# Designing a minibinder for a DUF4160 domain-containing protein

The target, a DUF4160 domain-containing protein from Oxalobacteraceae, or possibly one domain of it: MPTVLAIFGLRVTIYPNDHRPAHVHVIGHGCEAMFNLHCPDGPPELRENYGFSHKELNKIAGGLNAALKVLCDKWSQIWILLIRPSRRLTSAPPRPGTHSLQ

The starting minibinder, 89 residues long: PPYIVGVEEIPGGLLAIADEGENEMFIFVPNDATRDEMRAAIAEALDMNDPEDRARLDELLAGLDRGESALSLFQRLREYNAEKRRRAQ

Here is the predicted structure of the unmutated complex.
């Protein structure tokens, strides 16, 4: 899965599958958390946490919120590519649960 | 490693745009980023197994310590990335 944002030494990944609400995975230091973005206005909402402390999660949420426009714009671009496959100029790597492009 | 192709200021911090091969990624440095957070951000665009890249990281952090802005540091990182890529061609 492609990283869309790096922040605080962590990698943020968008999974454009299943027509689910916009969400991101934050991965690093052996930890992972999942946030709903609630585009376009947020705020990012923690859904799952594996290993991050409460203090770390609050910092992460603040960082995601500061970068929210970028993340929401990127989510929209990925979503448009899934709906309009002819606009994708390169083969995307296969990912689990990929829906049909048309 | 990704290499920087664009740098811009946005509300809340600095946004670098990096080419990761098949995809773009962003590197976001909040205005209140610590030195360690700045180090991590710069390292995203470097190969830490490469001694030249490690030396460049140290030089950029020395600039930060002298008061150089995040914008200036990432512009210098972008120039370094570009020069290194030209040498590899």
């Amino acid at each position: 899965m492609p990283t869309v944002l790096a922040i605080f030494g962590l990698r943020v990944t968008i999974y454009p599958n299943d027509h689910r609400p916009a969400h991101v995975h934050v991965i690093g230091h052996g930890c992972e958390a999942m946030f709903n973005l609630h585009c376009p206005d947020g705020p990012p909402e923690l859904r799952e946490n594996y290993g991050f402390s409460h203090k770390e999660l609050n910092k992460i949420a603040g960082g995601l919120n500061a970068a929210l426009k970028v993340l929401c714009d990127k989510w929209s671009q990925i979503w448009i590519l899934l709906i309009r496959p002819s606009r994708r100029l390169t083969s995307a790597p296969p990912r689990p649960g990929t829906h049909s492009l048309q | 490693p990704p290499y920087i192709v664009g740098v811009e200021e946005i509300p809340g911090g600095l946004l670098a745009i990096a080419d990761e091969g098949e995809n773009e990624m962003f590197i976001f440095v909040p205005n209140d980023a610590t030195r360690d957070e700045m180090r991590a951000a710069i390292a995203e665009a470097l190969d830490m197994n490469d001694p030249e890249d490690r030396a460049r990281l140290d030089e950029l952090l020395a600039g930060l310590d002298r008061g150089e802005s995040a914008l200036s540091l990432f512009q210098r990182l972008r120039e370094y990335n570009a020069e290194k890529r030209r040498r590899a061609q």

The site centres on a target strand, whose Val4 and Ala6 form backbone hydrogen bonds with Phe26 and Phe28 in the binder's third strand. Around it lie the target's nonpolar Ile7, Phe8, Ala66, Ala67 and Val70. Target Arg11 forms salt bridges with binder Glu20 and Glu44, and target Lys59 with binder Glu37.

All structures and binding effects here come from computed models of the complex, with nothing measured. Each variant is built on and compared with the reference, the best design so far.

## The central strand and the charges around target Arg11

What happens when the binder takes Pro11→Ile, Leu15→Glu, Phe26→Met and Glu44→Leu?

The predicted effect is strongly negative. In the reference, binder Leu15 and Phe26 rest against target Val70, Glu44 pairs with target Arg11, and Pro11 grazes target Ala66. The variant cannot be placed reliably. Adding charge beside a nonpolar patch while removing a salt bridge could explain this, but no mutation is isolated.

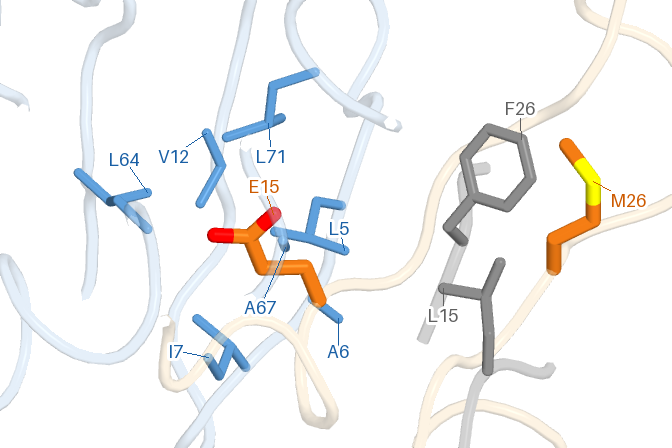
Phe26→Met and Leu15→Glu are overlaid on the reference pose near target Leu5, Ile7 and Leu71, with old side chains gray, new ones orange and target residues blue. Throughout, dashed lines are the polar contacts of just the one model drawn; the text counts only contacts that most of the models share.

How do Phe26→Ala, Ile27→Val, Pro30→Ala and Arg66→Gly fare together?

Their predicted effect is about neutral, and the reference stays. Binder Ala26 loses target Val70 but keeps the backbone hydrogen bonds, which need no ring. Ala30 only brushes target Phe8, Val27 remains marginal, and binder position 66 makes no lasting contact. Binder Glu20 and Met25 also release target Arg11, and Phe28 leaves target Ala67. The preserved strand pairing may explain this tolerance.

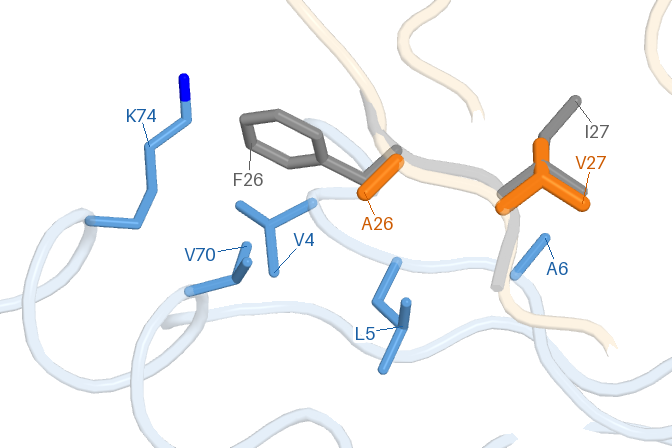
Phe26→Ala and Ile27→Val appear with target Val4, Ala6 and Val70.

What follows from Glu20→Lys with Glu44→Leu?

The pair has a large negative predicted effect. Both binder glutamates originally pair with target Arg11, and without them no dependable complex emerges. Leucine cannot offset the arginine's charge, and lysine probably repels it.

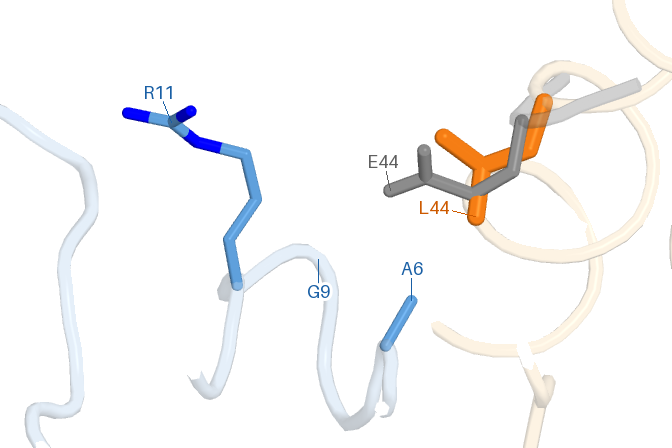
Glu44→Leu is shown beside target Ala6, Gly9 and Arg11.

What do Ile27→Val and Glu44→Asp do?

The predicted effect is sharply negative. Binder Asp44 still pairs with target Arg11 but, one carbon shorter, no longer lies against target Ala6. Binder Glu20 loses its salt bridge, and Phe28 its contact with target Ala67. Those last two losses and the lightly touching Val27 also occur in the neutral variant, so suspicion falls on Asp44.

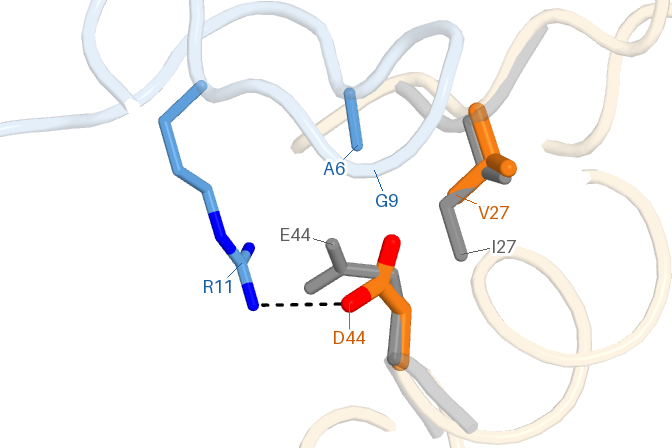
Glu44→Asp and Ile27→Val are drawn with target Ala6, Gly9 and Arg11.

## The surface around target Ile7 and Phe8

How does the design respond to Glu20→Tyr, Met25→Phe, Phe28→Ile and Glu37→Phe?

The predicted effect is heavily negative, with no trustworthy pose. The mutations remove acidic partners of target Arg11 and Lys59, replace the flexible methionine against target Thr3 and Arg11, and take away the ring beside target Ile7. Any of these could contribute.

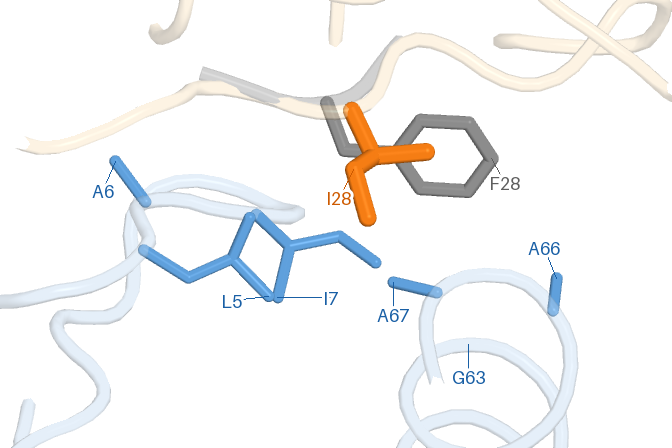
Phe28→Ile is laid onto the reference pose near target Ile7, Ala66 and Ala67.

What comes of Asn23→Leu with Glu37→Ala?

Predicted binding is essentially unchanged, and neither mutation is kept. Binder Leu23 settles against target Pro2, which asparagine only skims. Ala37 retains target Phe8 but cannot form the salt bridge to target Lys59. Gain and loss may cancel, though a shift in the pose complicates that reading.

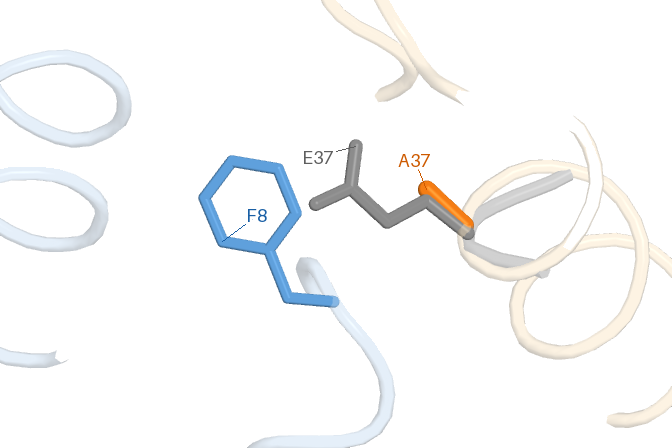
Glu37→Ala is shown by target Phe8, with the old binder laid onto the new pose.

Where do Phe28→Tyr and Glu44→Asp lead?

They have a negative predicted effect. Binder Tyr28 keeps its backbone bond and its contacts with target Ile7 and Ala66, exchanging target Ala67 for Gly63. Asp44 again holds target Arg11 but loses Ala6, while binder Glu20 and Met25 disengage from that arginine. Since aspartate is already suspect, the tyrosine's own effect is unclear.

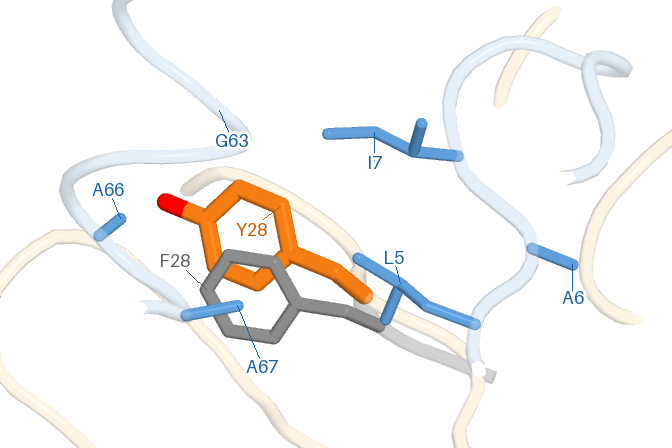
Phe28→Tyr sits among target Ile7, Gly63, Ala66 and Ala67.

What is the result of Phe26→Tyr and Pro30→Asn?

A strongly negative effect is predicted, and the binder's placement becomes uncertain. In the reference, Phe26 meets target Val70, and Pro30 meets target Ile7 and Phe8. Both replacements bring polar groups to nonpolar contacts, where burying them may be costly.

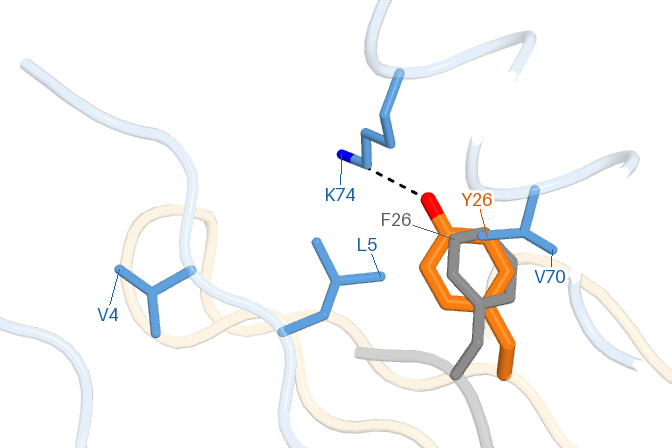
Phe26→Tyr appears near target Val4, Val70 and Lys74.

How do Phe26→Thr, Phe28→Trp, Pro30→Tyr and Glu44→Phe affect the design?

Their predicted effect is very negative, leaving no convincing arrangement of the chains. Larger rings at binder positions 28 and 30 might crowd target Ile7 and Phe8. The variant also gives up the ring against target Val70 and a charge facing target Arg11, so the cause cannot be narrowed down.

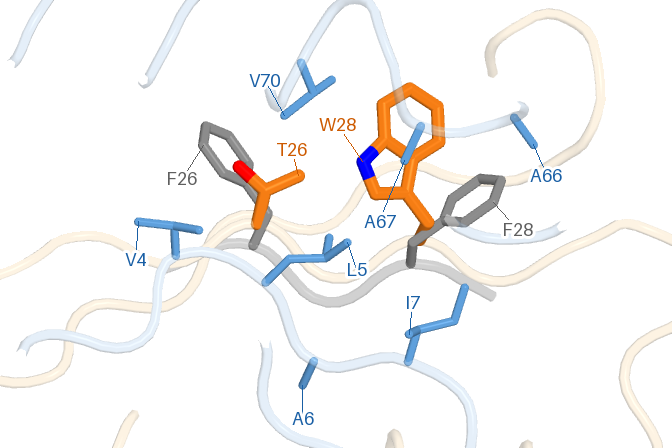
Phe28→Trp and Phe26→Thr are overlaid on the reference pose by target Ile7, Ala66 and Val70.

What happens with Val5→Thr, Pro30→Ala, Asp36→Glu and Glu37→Asp?

The predicted effect is positive, and all four mutations pass into the new reference. Binder Asp37 keeps both the contact with target Phe8 and the salt bridge to target Lys59, so a shorter acid evidently reaches. Ala30 gives up most of proline's packing, while binder positions 5 and 36 make no persistent contact. Binder Met25 loses target Arg11, and Phe28 loses target Ala67. These contacts do not explain the gain.

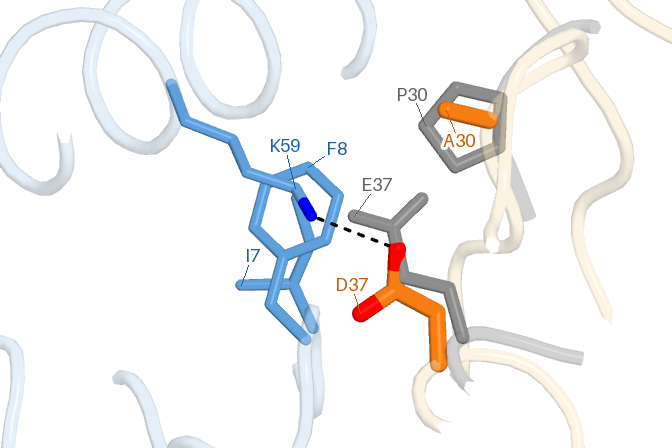
Glu37→Asp and Pro30→Ala are shown with target Ile7, Phe8 and Lys59.

## The third strand and the target's helical face

What do Phe28→Ser and Ala40→Gly do to this reference?

The predicted effect is strongly negative, and no reliable pose remains. Small, polar serine is unlikely to replace binder Phe28's packing against target Ile7 and Ala66. Binder Ala40 only grazes target Gly9, but glycine there could also loosen the binder's first helix.

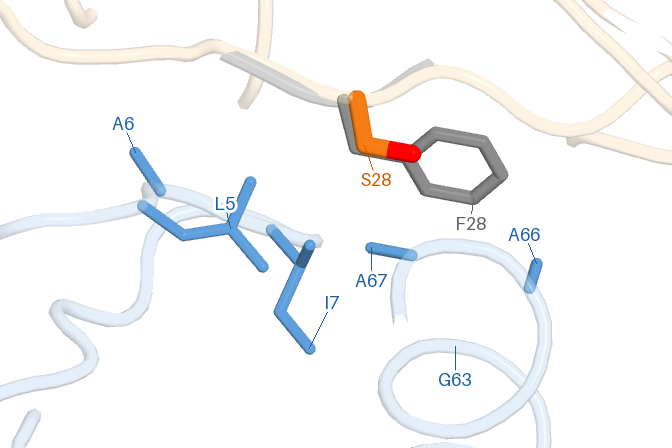
Phe28→Ser is drawn beside target Ala6, Ile7 and Ala66.

How does a variant with Ile10→Val, Glu24→Ala, Phe26→Lys and Asp37→Gly fare?

It shows a large negative predicted effect and cannot be positioned with confidence. Lys26 would put charge beside target Val70, and Gly37 removes the side chain serving target Phe8 and Lys59. These seem plausible causes, although in the reference binder Glu24 also makes a backbone hydrogen bond to target Lys74, and Ile10 brushes target Ala66.

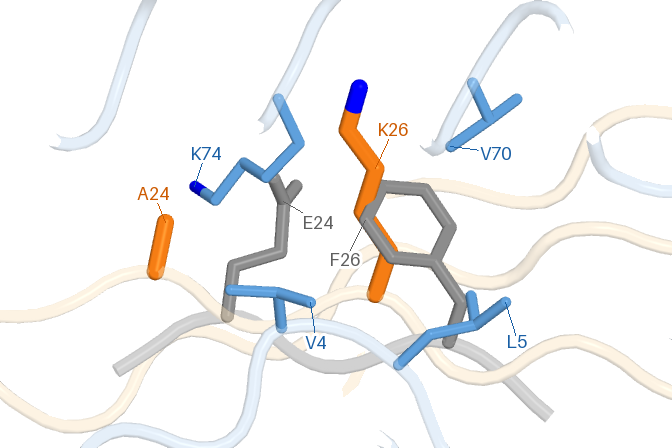
Phe26→Lys and Glu24→Ala appear with target Val4, Val70 and Lys74.

What follows from Glu20→Tyr with Phe28→Leu?

Here the predicted effect is negative. Binder Tyr20 finds no stable contact to replace the salt bridge with target Arg11. Leu28 preserves the backbone bond and the contact with target Ile7, but trades target Ala66 for Gly63, and binder Leu15 leaves target Val70. The lost charge, the altered packing or both may be responsible.

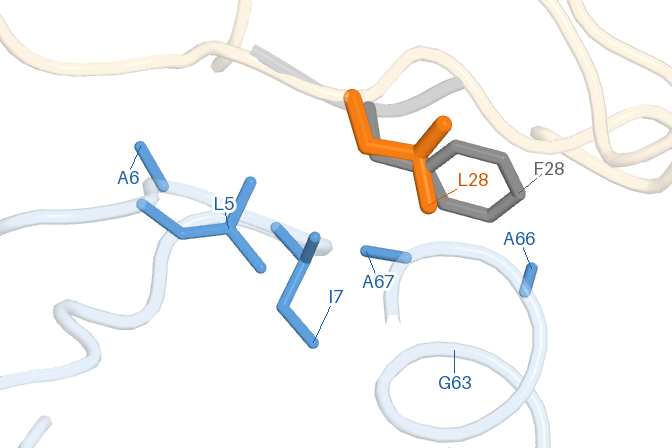
Phe28→Leu is shown among target Ile7, Gly63 and Ala66.

## The binder's helices and neighbouring strands

What is the effect of Ile27→Lys and Asp37→Glu?

It is predicted to be strongly negative. Binder Glu37 keeps target Lys59 but loses Phe8, while Lys27, like isoleucine, only skims target Leu5 and Ala6. Binder Phe28 gains target Gly63, but Glu20, Met25 and Glu44 lose target Arg11, Val4 and Ala6, respectively. Because Glu37 reaches Phe8 in the starting design, lysine may be disturbing the fit, though the reversion could also cost something.

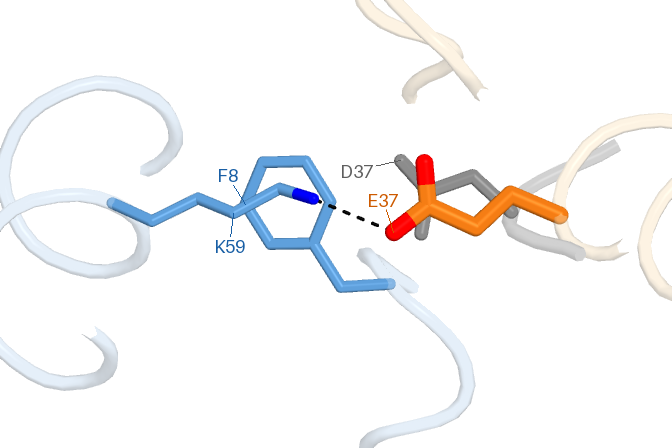
Asp37→Glu is drawn with target Phe8 and Lys59.

Where do Leu15→Tyr and Asp37→Phe take the design?

The predicted effect is sharply negative, with the complex left poorly defined. Binder Phe37 cannot form aspartate's salt bridge to target Lys59, and Tyr15 enlarges a side chain that meets target Val70. Since the Ala37 variant loses that bridge without a net cost, added bulk at either position may matter.

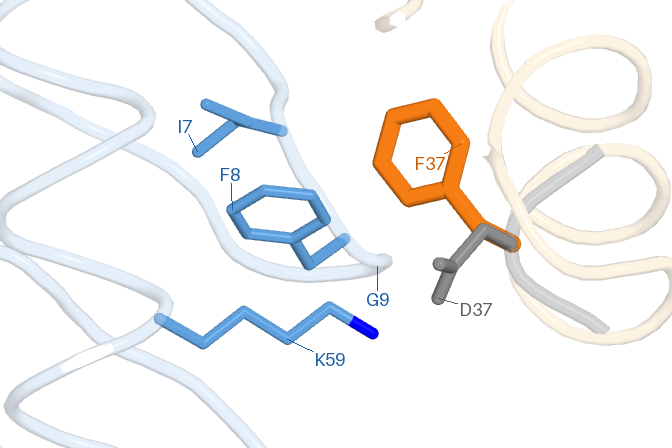
Asp37→Phe is laid onto the reference pose near target Phe8 and Lys59.

What comes of Asp19→Arg with Asp58→Ala?

The pair has a positive predicted effect and joins the reference. Neither binder position, in the second strand and second helix respectively, contacts the target consistently before or after. Binder Leu15 loses target Val70, and the contacts offer no explanation for the improvement.

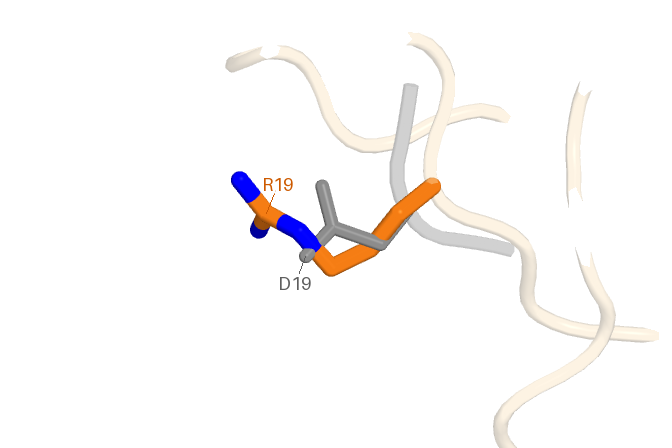
Asp19→Arg is shown with no target residue close enough to draw.

## What the target asks of a binder

The best design overall carries Val5→Thr, Asp19→Arg, Pro30→Ala, Asp36→Glu, Glu37→Asp and Asp58→Ala. Their combined predicted effect relative to the start is strongly positive, and the interface is modelled with confidence.

Its sequence: PPYITGVEEIPGGLLAIAREGENEMFIFVANDATREDMRAAIAEALDMNDPEDRARLAELLAGLDRGESALSLFQRLREYNAEKRRRAQ

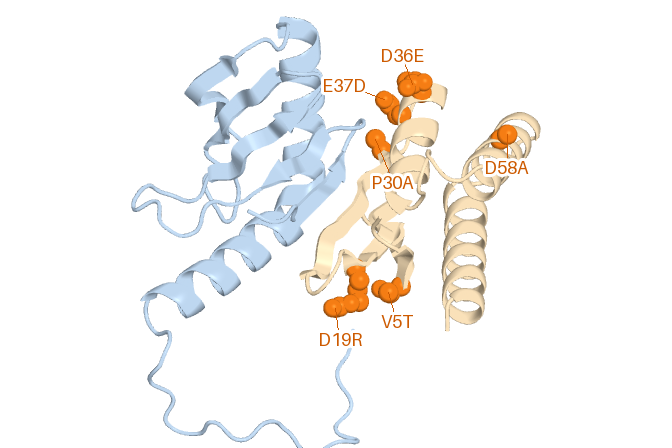
The whole final complex shows the target in pale blue and the binder in pale orange, with side chains that differ from the start as orange spheres.

The predictions favor a binder strand whose backbone pairs with target Val4 and Ala6 through positions 26 and 28. Phenylalanine suits position 28, against target Ile7 and Ala66, and every variant replacing it fares worse, though always alongside other mutations. Binder Phe26 covers target Val70, with alanine tolerated in one combination. Along the same strand, Asn23 meets target Pro2, Glu24 pairs with target Lys74, and Met25 lies against target Thr3 and Val4.

Around this strand, the predictions favor acids facing the target's basic residues. Glutamates at binder positions 20 and 44 engage target Arg11, with Glu44 long enough to reach target Ala6 too, while Asp37 serves target Phe8 and Lys59. The bridges from positions 20 and 37 can each be lost in a neutral variant, whereas every variant lacking Glu44 falls behind.

The combinations tried argue against polar or charged replacements at binder positions 26 to 28, bulky rings at 30 or 37, and a shortened or uncharged side chain at 44. The predicted gains come with the central contacts preserved and the mutations placed at the rim or away from the interface.